Interviewer: A phenylalanine sits on a loop at this site, between an acidic helix and a strand. The target is a flavodoxin-like domain-containing protein from Eubacteriales: MKIGIVYVSKTGNTEVAAEFIEDGILGKYPFIQVRTMDIREGEVDVEFLKECEAVIFGSPVYFTSMSWELKRWFDNSFRVNLQGKLGAAFVTAQSLTGGTDTAIMEMIRHMLVKGMLVYSGMSGKNRNHFQIGAMGMGKNLEASREELEAFGADVAEKTIEISRK

The starting design is an 80-residue minibinder: SMFMNLAKDGDGYDLKVRVLPDALPLPEEEILARAEAQARELVAMGLKNPDLELSEEDGRKAVAALIEMAIADYREKKAQ

This is the structural model for those sequences.
């Protein structure tokens, strides 16, 4: 089983958030292959993504939206077939008061158009501070570690569940 | 205190180790002992996992590699 984490990171916060999500997956499911792929650091490994059962997308929140680099990737990713794969989203932000849910929903709309099955993360669980996706607090990302780890583990658990049927 | 990963990757295996911040204050000999115990447990579970197709020889190589990777990661992070 393969899970990709595709993200944009400008200041390193989204990279650290992606690592916490990866740690959550590997801490519970140590035989899953996970790869984190920063869009800005070169090529996204398209052959790995083709084999993934799930892809998690991540971006900093920039003026209530995902980064323009991730938007460009979504617009130009016709060579990667994501249909039928599980999709999930996370963001990093400096503020809890606006823009995170808007950016997550933009990412989700792209996943839906590509034919992905979107999972909210921790739907119906009482430990999620955000109802859809996950968020890292840029000024104190370590405080978000436990929630990001749990989000990763929950996405992996859902991926296993749907892949068996 | 650390995460270890053993995944099938084509004809071989993809290995990962990440030493967590709560382990960094520990002395290196403690990290070595924990890495050995955890690597042996992971590979023992991997030998029982039919999807990995892990041989006992590749399992022994994986234990050695995971231990070396854990110590390398610990030393790198300790120096920062």
């Amino acid at each position: 089983m393969k899970i990709g984490i595709v993200y944009v990171s400008k200041t390193g916060n989204t990279e650290v958030a992606a690592e916490f999500i990866e740690d959550g997956i590997l801490g519970k499911y140590p035989f899953i292959q996970v790869r984190t792929m920063d869009i800005r650091e070169g090529e996204v490994d398209v052959e790995f993504l083709k084999e993934c059962e799930a892809v998690i997308f991540g971006s900093p929140v920039y003026f209530t939206s995902m980064s323009w680099e991730l938007k460009r990737w979504f617009d130009n990713s016709f060579r990667v077939n994501l249909q039928g794969k599980l999709g999930a989203a996370f963001v990093t932000a400096q503020s809890l008061t606006g823009g995170t849910d808007t950016a997550i929903m933009e990412m989700i709309r792209h996943m839906l158009v590509k034919g992905m099955l979107v999972y909210s993360g921790m739907s119906g669980k009482n430990r999620n501070h955000f109802q859809i996706g996950a968020m890292g607090m840029g000024k104190n990302l370590e405080a978000s570690r436990e929630e990001l780890e749990a989000f990763g583990a929950d996405v992996a658990e859902k991926t296993i569940e749907i892949s068996r049927k | 205190s650390m995460f270890m990963n053993l995944a099938k990757d084509g004809d071989g295996y993809d290995l990962k180790v990440r030493v967590l911040p709560d382990a960094l204050p520990l002395p290196e000999e403690e990290i070595l002992a924990r890495a050995e115990a955890q690597a042996r447990e992971l590979v023992a579970m991997g030998l029982k996992n039919p999807d990995l197709e892990l041989s006992e020889e590749d399992g022994r190589k994986a234990v050695a590699a995971l231990i070396e990777m854990a110590i390398a990661d610990y030393r790198e992070k300790k120096a920062q």

How do they meet?

Designer: That phenylalanine, target F31, lies against binder L6, L42, M45 and L52, while the binder's first two strands also reach the neighbouring helix and strand. All structures and binding effects here are computed, not measured. Each variant is compared with the reference, the best design so far.

Interviewer: Does G46A, in the binder's first helix, leave affinity intact?

Designer: No, predicted affinity drops. Glycine only grazes target F31. Alanine rests against the ring, but binder L6 loses its own contact there, so the added methyl may disturb the existing fit.

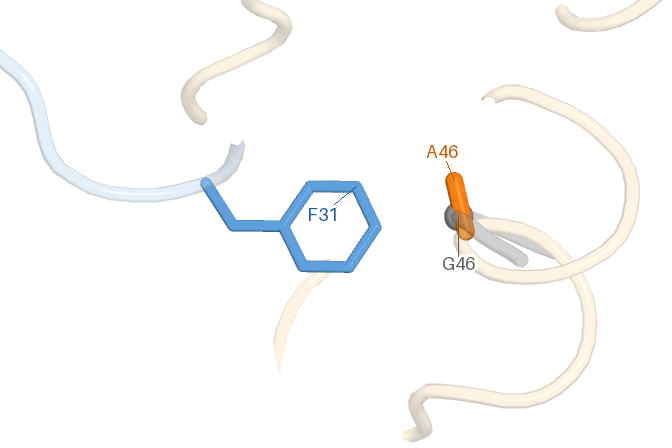
G46A beside target F31, with the old side chain gray, the new one orange and target residues blue. These views use one predicted model apiece and draw its polar contacts as dashes; the text goes by what most predictions agree on, which may be fewer bonds.

Interviewer: Would L6F, in the first strand, tighten or loosen the binder's grip?

Designer: Loosen it greatly, by prediction. Leucine touches target F31, and its backbone hydrogen-bonds to that of P30. With phenylalanine, the binder cannot be placed reliably. The ring may fit poorly, but there are no contacts to confirm that.

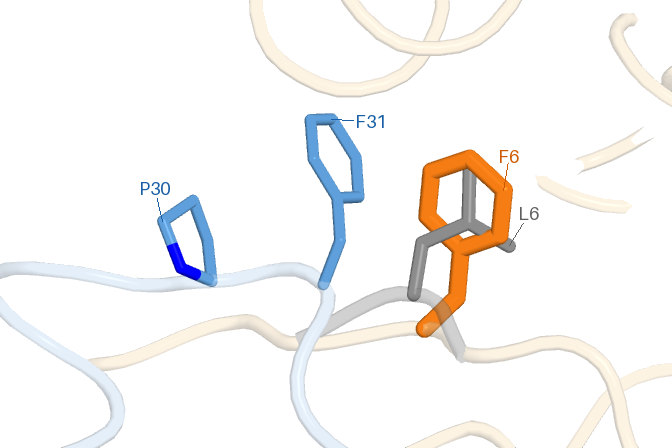
L6F with target P30 and F31.

Interviewer: Comment on whether D14H, in the binder's second strand, favours or disfavours binding.

Designer: It disfavours binding in the model. Histidine still touches target Q33 but gives up aspartate's hydrogen bond to it. Binder D9 also loses its packing against Q33 and its salt bridge to R35, and binder K16 its hydrogen bond to the target's V34 backbone. The ring seems to unsettle a polar network.

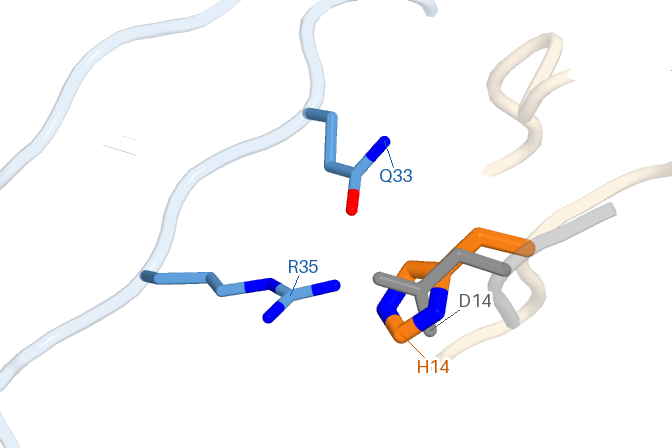
D14H with target Q33 and R35.

Interviewer: Does D14E disrupt association with the target?

Designer: No, association is predicted to improve, and this becomes the reference. Glutamate keeps the hydrogen bond to target Q33 and adds a salt bridge to R35. Its extra methylene probably brings the negative charge within reach of the arginine.

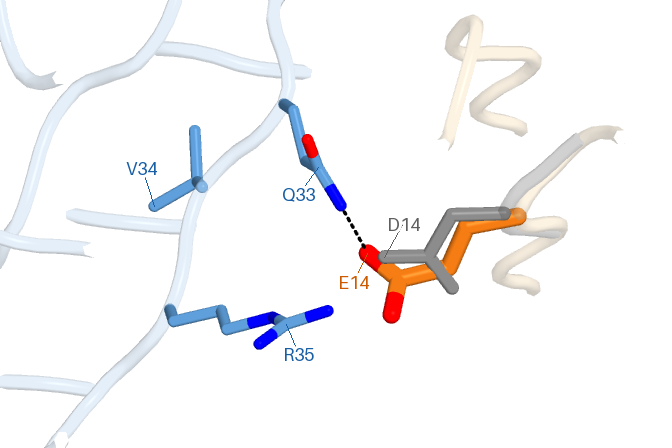
D14E with target Q33, V34 and R35.

Interviewer: Is the binder improved by K8R, in its first strand?

Designer: It appears not; predicted binding hardly changes, so lysine stays. Lysine only brushes target Q33, and arginine only brushes K2 and Q33. Neither engages the target closely, which probably explains the indifference.

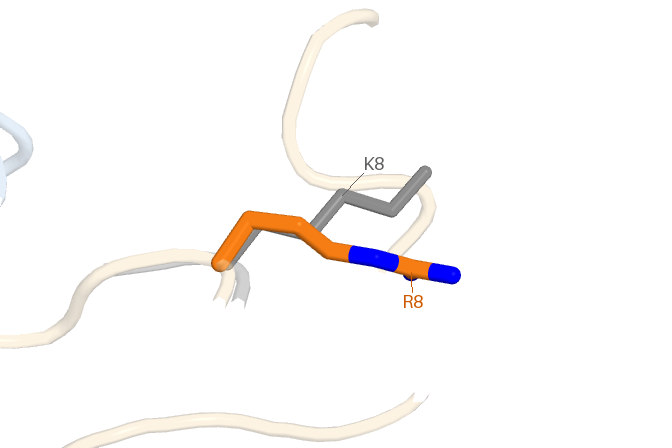
K8R, with no target residue near enough to draw.

Interviewer: Does N5G, on the same strand, leave affinity intact?

Designer: Predicted affinity actually rises, and the edit joins the reference. Asparagine lies against target L26 and hydrogen-bonds to the backbone of P30 and I32, whereas glycine just skims L26 and P30. However, binder K16 now settles against L26. Removing the side chain may allow a better fit nearby, though the contacts don't fully explain why that outweighs the lost hydrogen bonds.

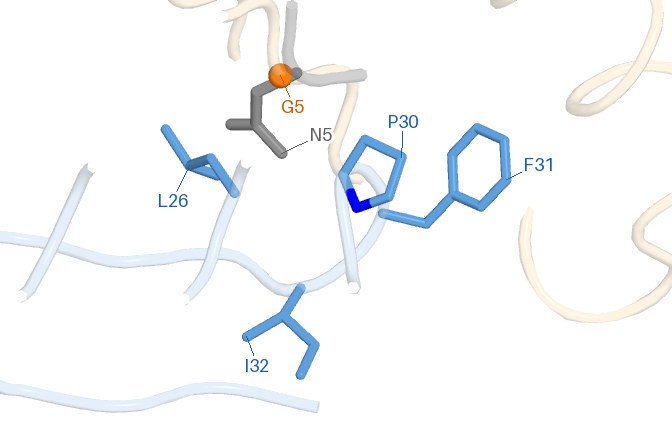
N5G with target L26, P30, F31 and I32.

Interviewer: Would E14L tighten or loosen the binder's grip?

Designer: It is expected to loosen it sharply. Leucine keeps contact with target Q33, but its hydrocarbon side chain can neither hydrogen-bond to it nor pair with R35. Binder D9 also loses its hydrogen bond to Q33. A new one between the binder's K8 backbone and Q33 apparently cannot compensate.

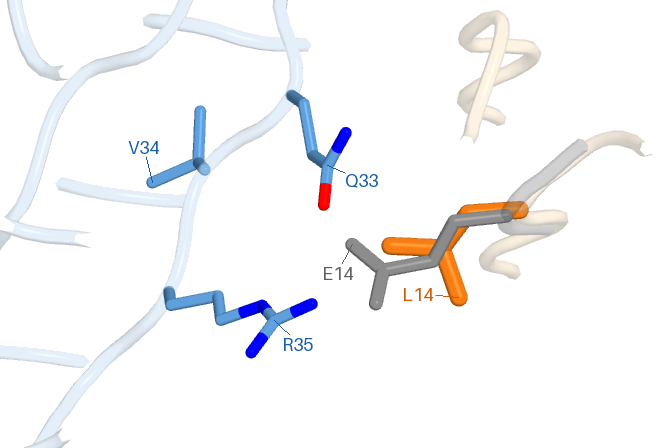
E14L with target Q33, V34 and R35.

Interviewer: Does F3R, in the binder's first strand, favour or disfavour binding?

Designer: It favours predicted binding and is carried forward. Phenylalanine lies against target D23 and G27. Arginine keeps those contacts, reaches L26, hydrogen-bonds to the D23 backbone and forms a salt bridge with E149. Its long stem can still pack, while its positive tip likely suits these acidic helices better than a neutral ring.

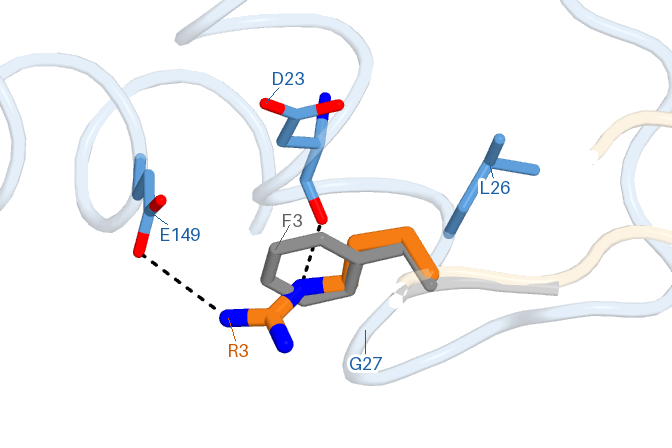
F3R with target D23, L26, G27 and E149.

Interviewer: Does M45S, in the binder's first helix, disrupt association?

Designer: No, modelled association is essentially unaffected, and the reference keeps methionine. Serine touches target F31 as methionine does, suggesting that a long hydrophobic side chain is optional here.

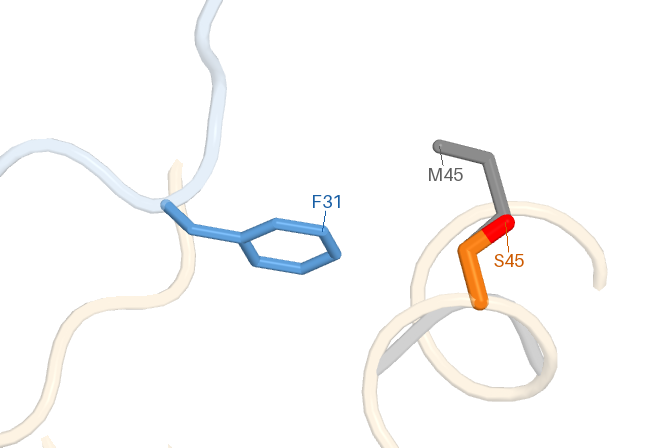
M45S with target F31.

Interviewer: Is the binder improved by R18D, in its second strand?

Designer: It appears not; predicted binding is far worse. Arginine rests against target E19 and D23 and forms salt bridges with E22 and D23. The aspartate variant has no dependable bound structure. Putting a negative charge beside that acidic cluster probably turns attraction into repulsion.

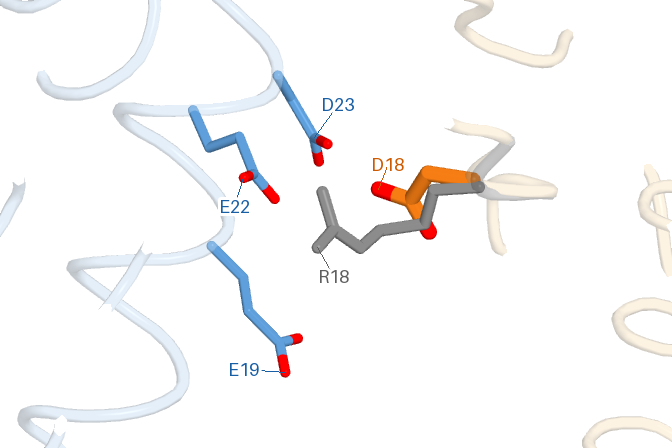
R18D overlaid on the reference pose, with target E19, E22 and D23.

Interviewer: Does M45E leave the binder's affinity intact?

Designer: Yes, computed affinity is about the same, and the reference stands. Glutamate takes over methionine's contact with target F31. Its methylenes may meet the ring while its charge points toward water.

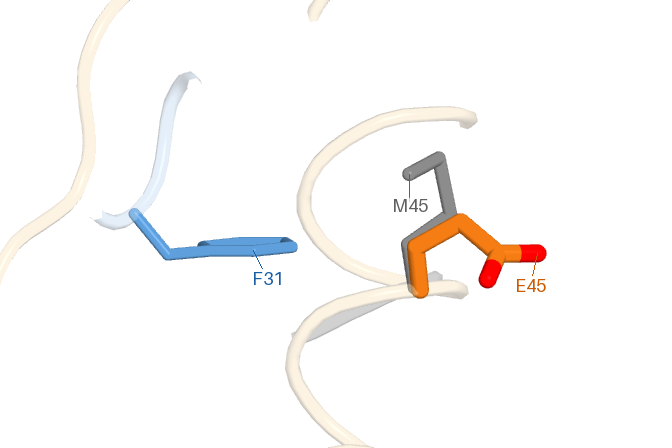
M45E with target F31.

Interviewer: Would R18E tighten or loosen the binder's grip?

Designer: Loosen it severely, the prediction says. Where arginine pairs with target E22 and D23, glutamate leaves the binder's placement uncertain. It is longer than aspartate yet also fares badly, which points to charge as the likely problem.

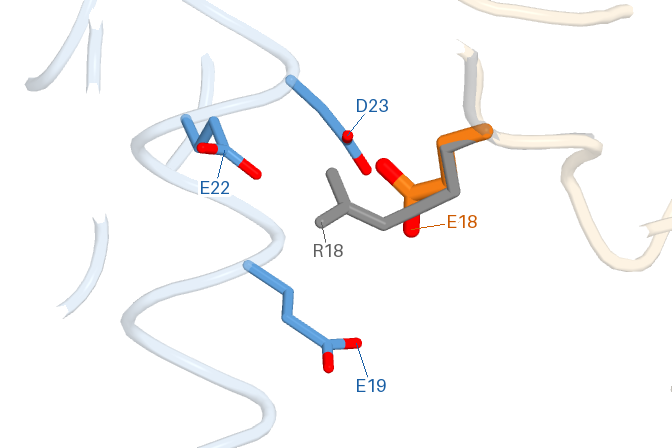
R18E overlaid on the reference pose, with target E19, E22 and D23.

Interviewer: Comment on whether L42A, in the binder's first helix, favours or disfavours binding.

Designer: It strongly disfavours predicted binding. Leucine covers target P30 and F31, while alanine makes no lasting contact with the target. Binder D9 also stops packing against Q33. A methyl group is probably too short to reach the hydrophobic loop.

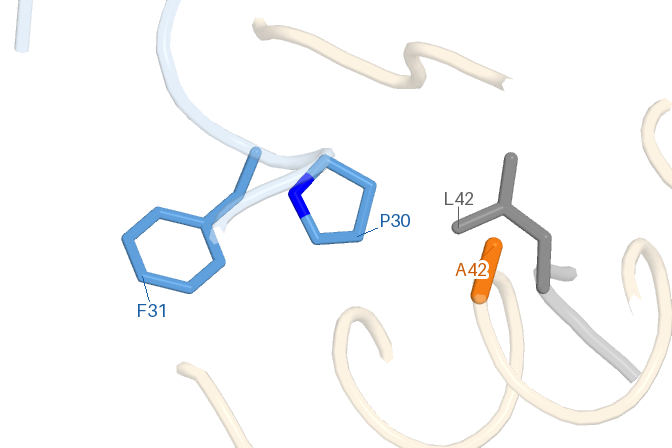
L42A with target P30 and F31.

Interviewer: Does L6Q disrupt the binder's association?

Designer: Yes, modelled association is badly disrupted. No trustworthy arrangement replaces leucine's contacts with target P30 and F31. Glutamine could in principle make the same backbone hydrogen bond, so the side chain is the likely cause. Since both polar glutamine and bulky phenylalanine do poorly, the position seems to need leucine's shape as well as its hydrophobicity.

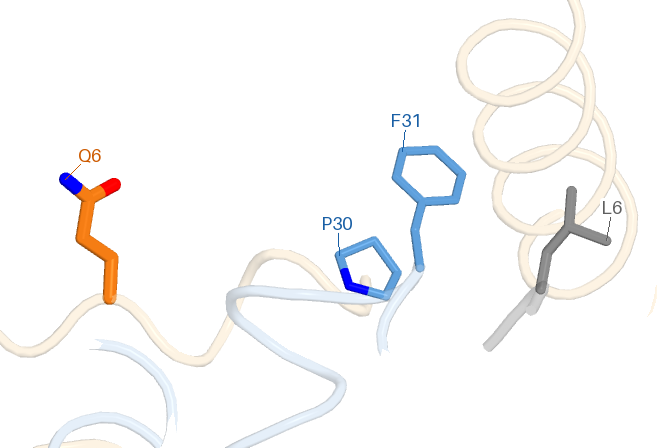
L6Q overlaid on the reference pose, with target P30 and F31.

Interviewer: Is the binder improved by M45I?

Designer: It appears not; predicted binding is much the same, so methionine remains. Branched isoleucine also touches target F31. With serine and glutamate tolerated too, this position seems to ask little of its side chain.

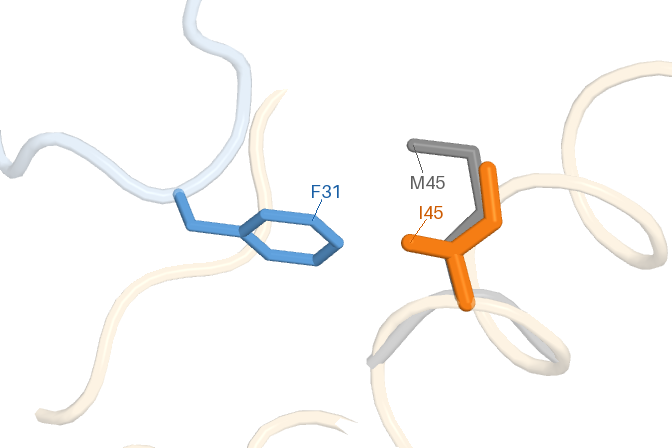
M45I with target F31.

Interviewer: Which design is best overall?

Designer: The one carrying F3R+N5G+D14E. It is predicted to bind far better than the start, and its interface is modelled with confidence. Its sequence is: SMRMGLAKDGDGYELKVRVLPDALPLPEEEILARAEAQARELVAMGLKNPDLELSEEDGRKAVAALIEMAIADYREKKAQ

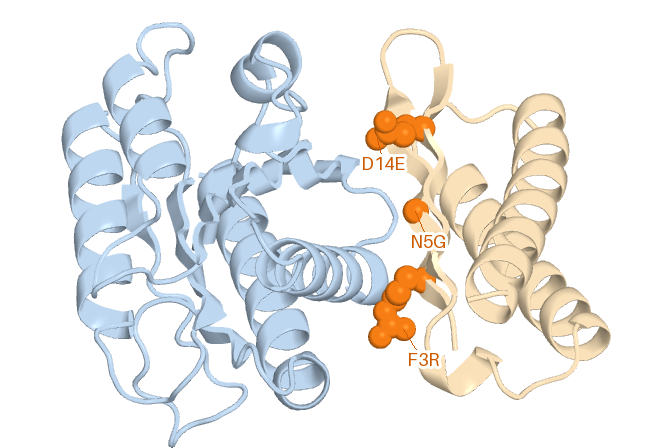
The final complex, with the target pale blue, the binder pale orange and the F3R+N5G+D14E positions as orange spheres.

Interviewer: What does this target want from a binder?

Designer: The predictions favour a close hydrophobic fit around target P30 and F31, with leucines at binder positions 6 and 42 and a backbone hydrogen bond from 6 to P30. Facing the acidic helices, they favour long, positive side chains: binder R3 for target D23 and E149, and R18 for E22 and D23. Binder K16 also pairs with E22, though no variant tests it. Facing target Q33 and R35, they favour glutamate at binder position 14, supported by D9.

They also prefer glycine to asparagine at binder position 5 and to alanine at 46, while 45 is permissive. They argue against acids at 18, histidine or leucine at 14, phenylalanine or glutamine at 6, and shortening 42 to alanine.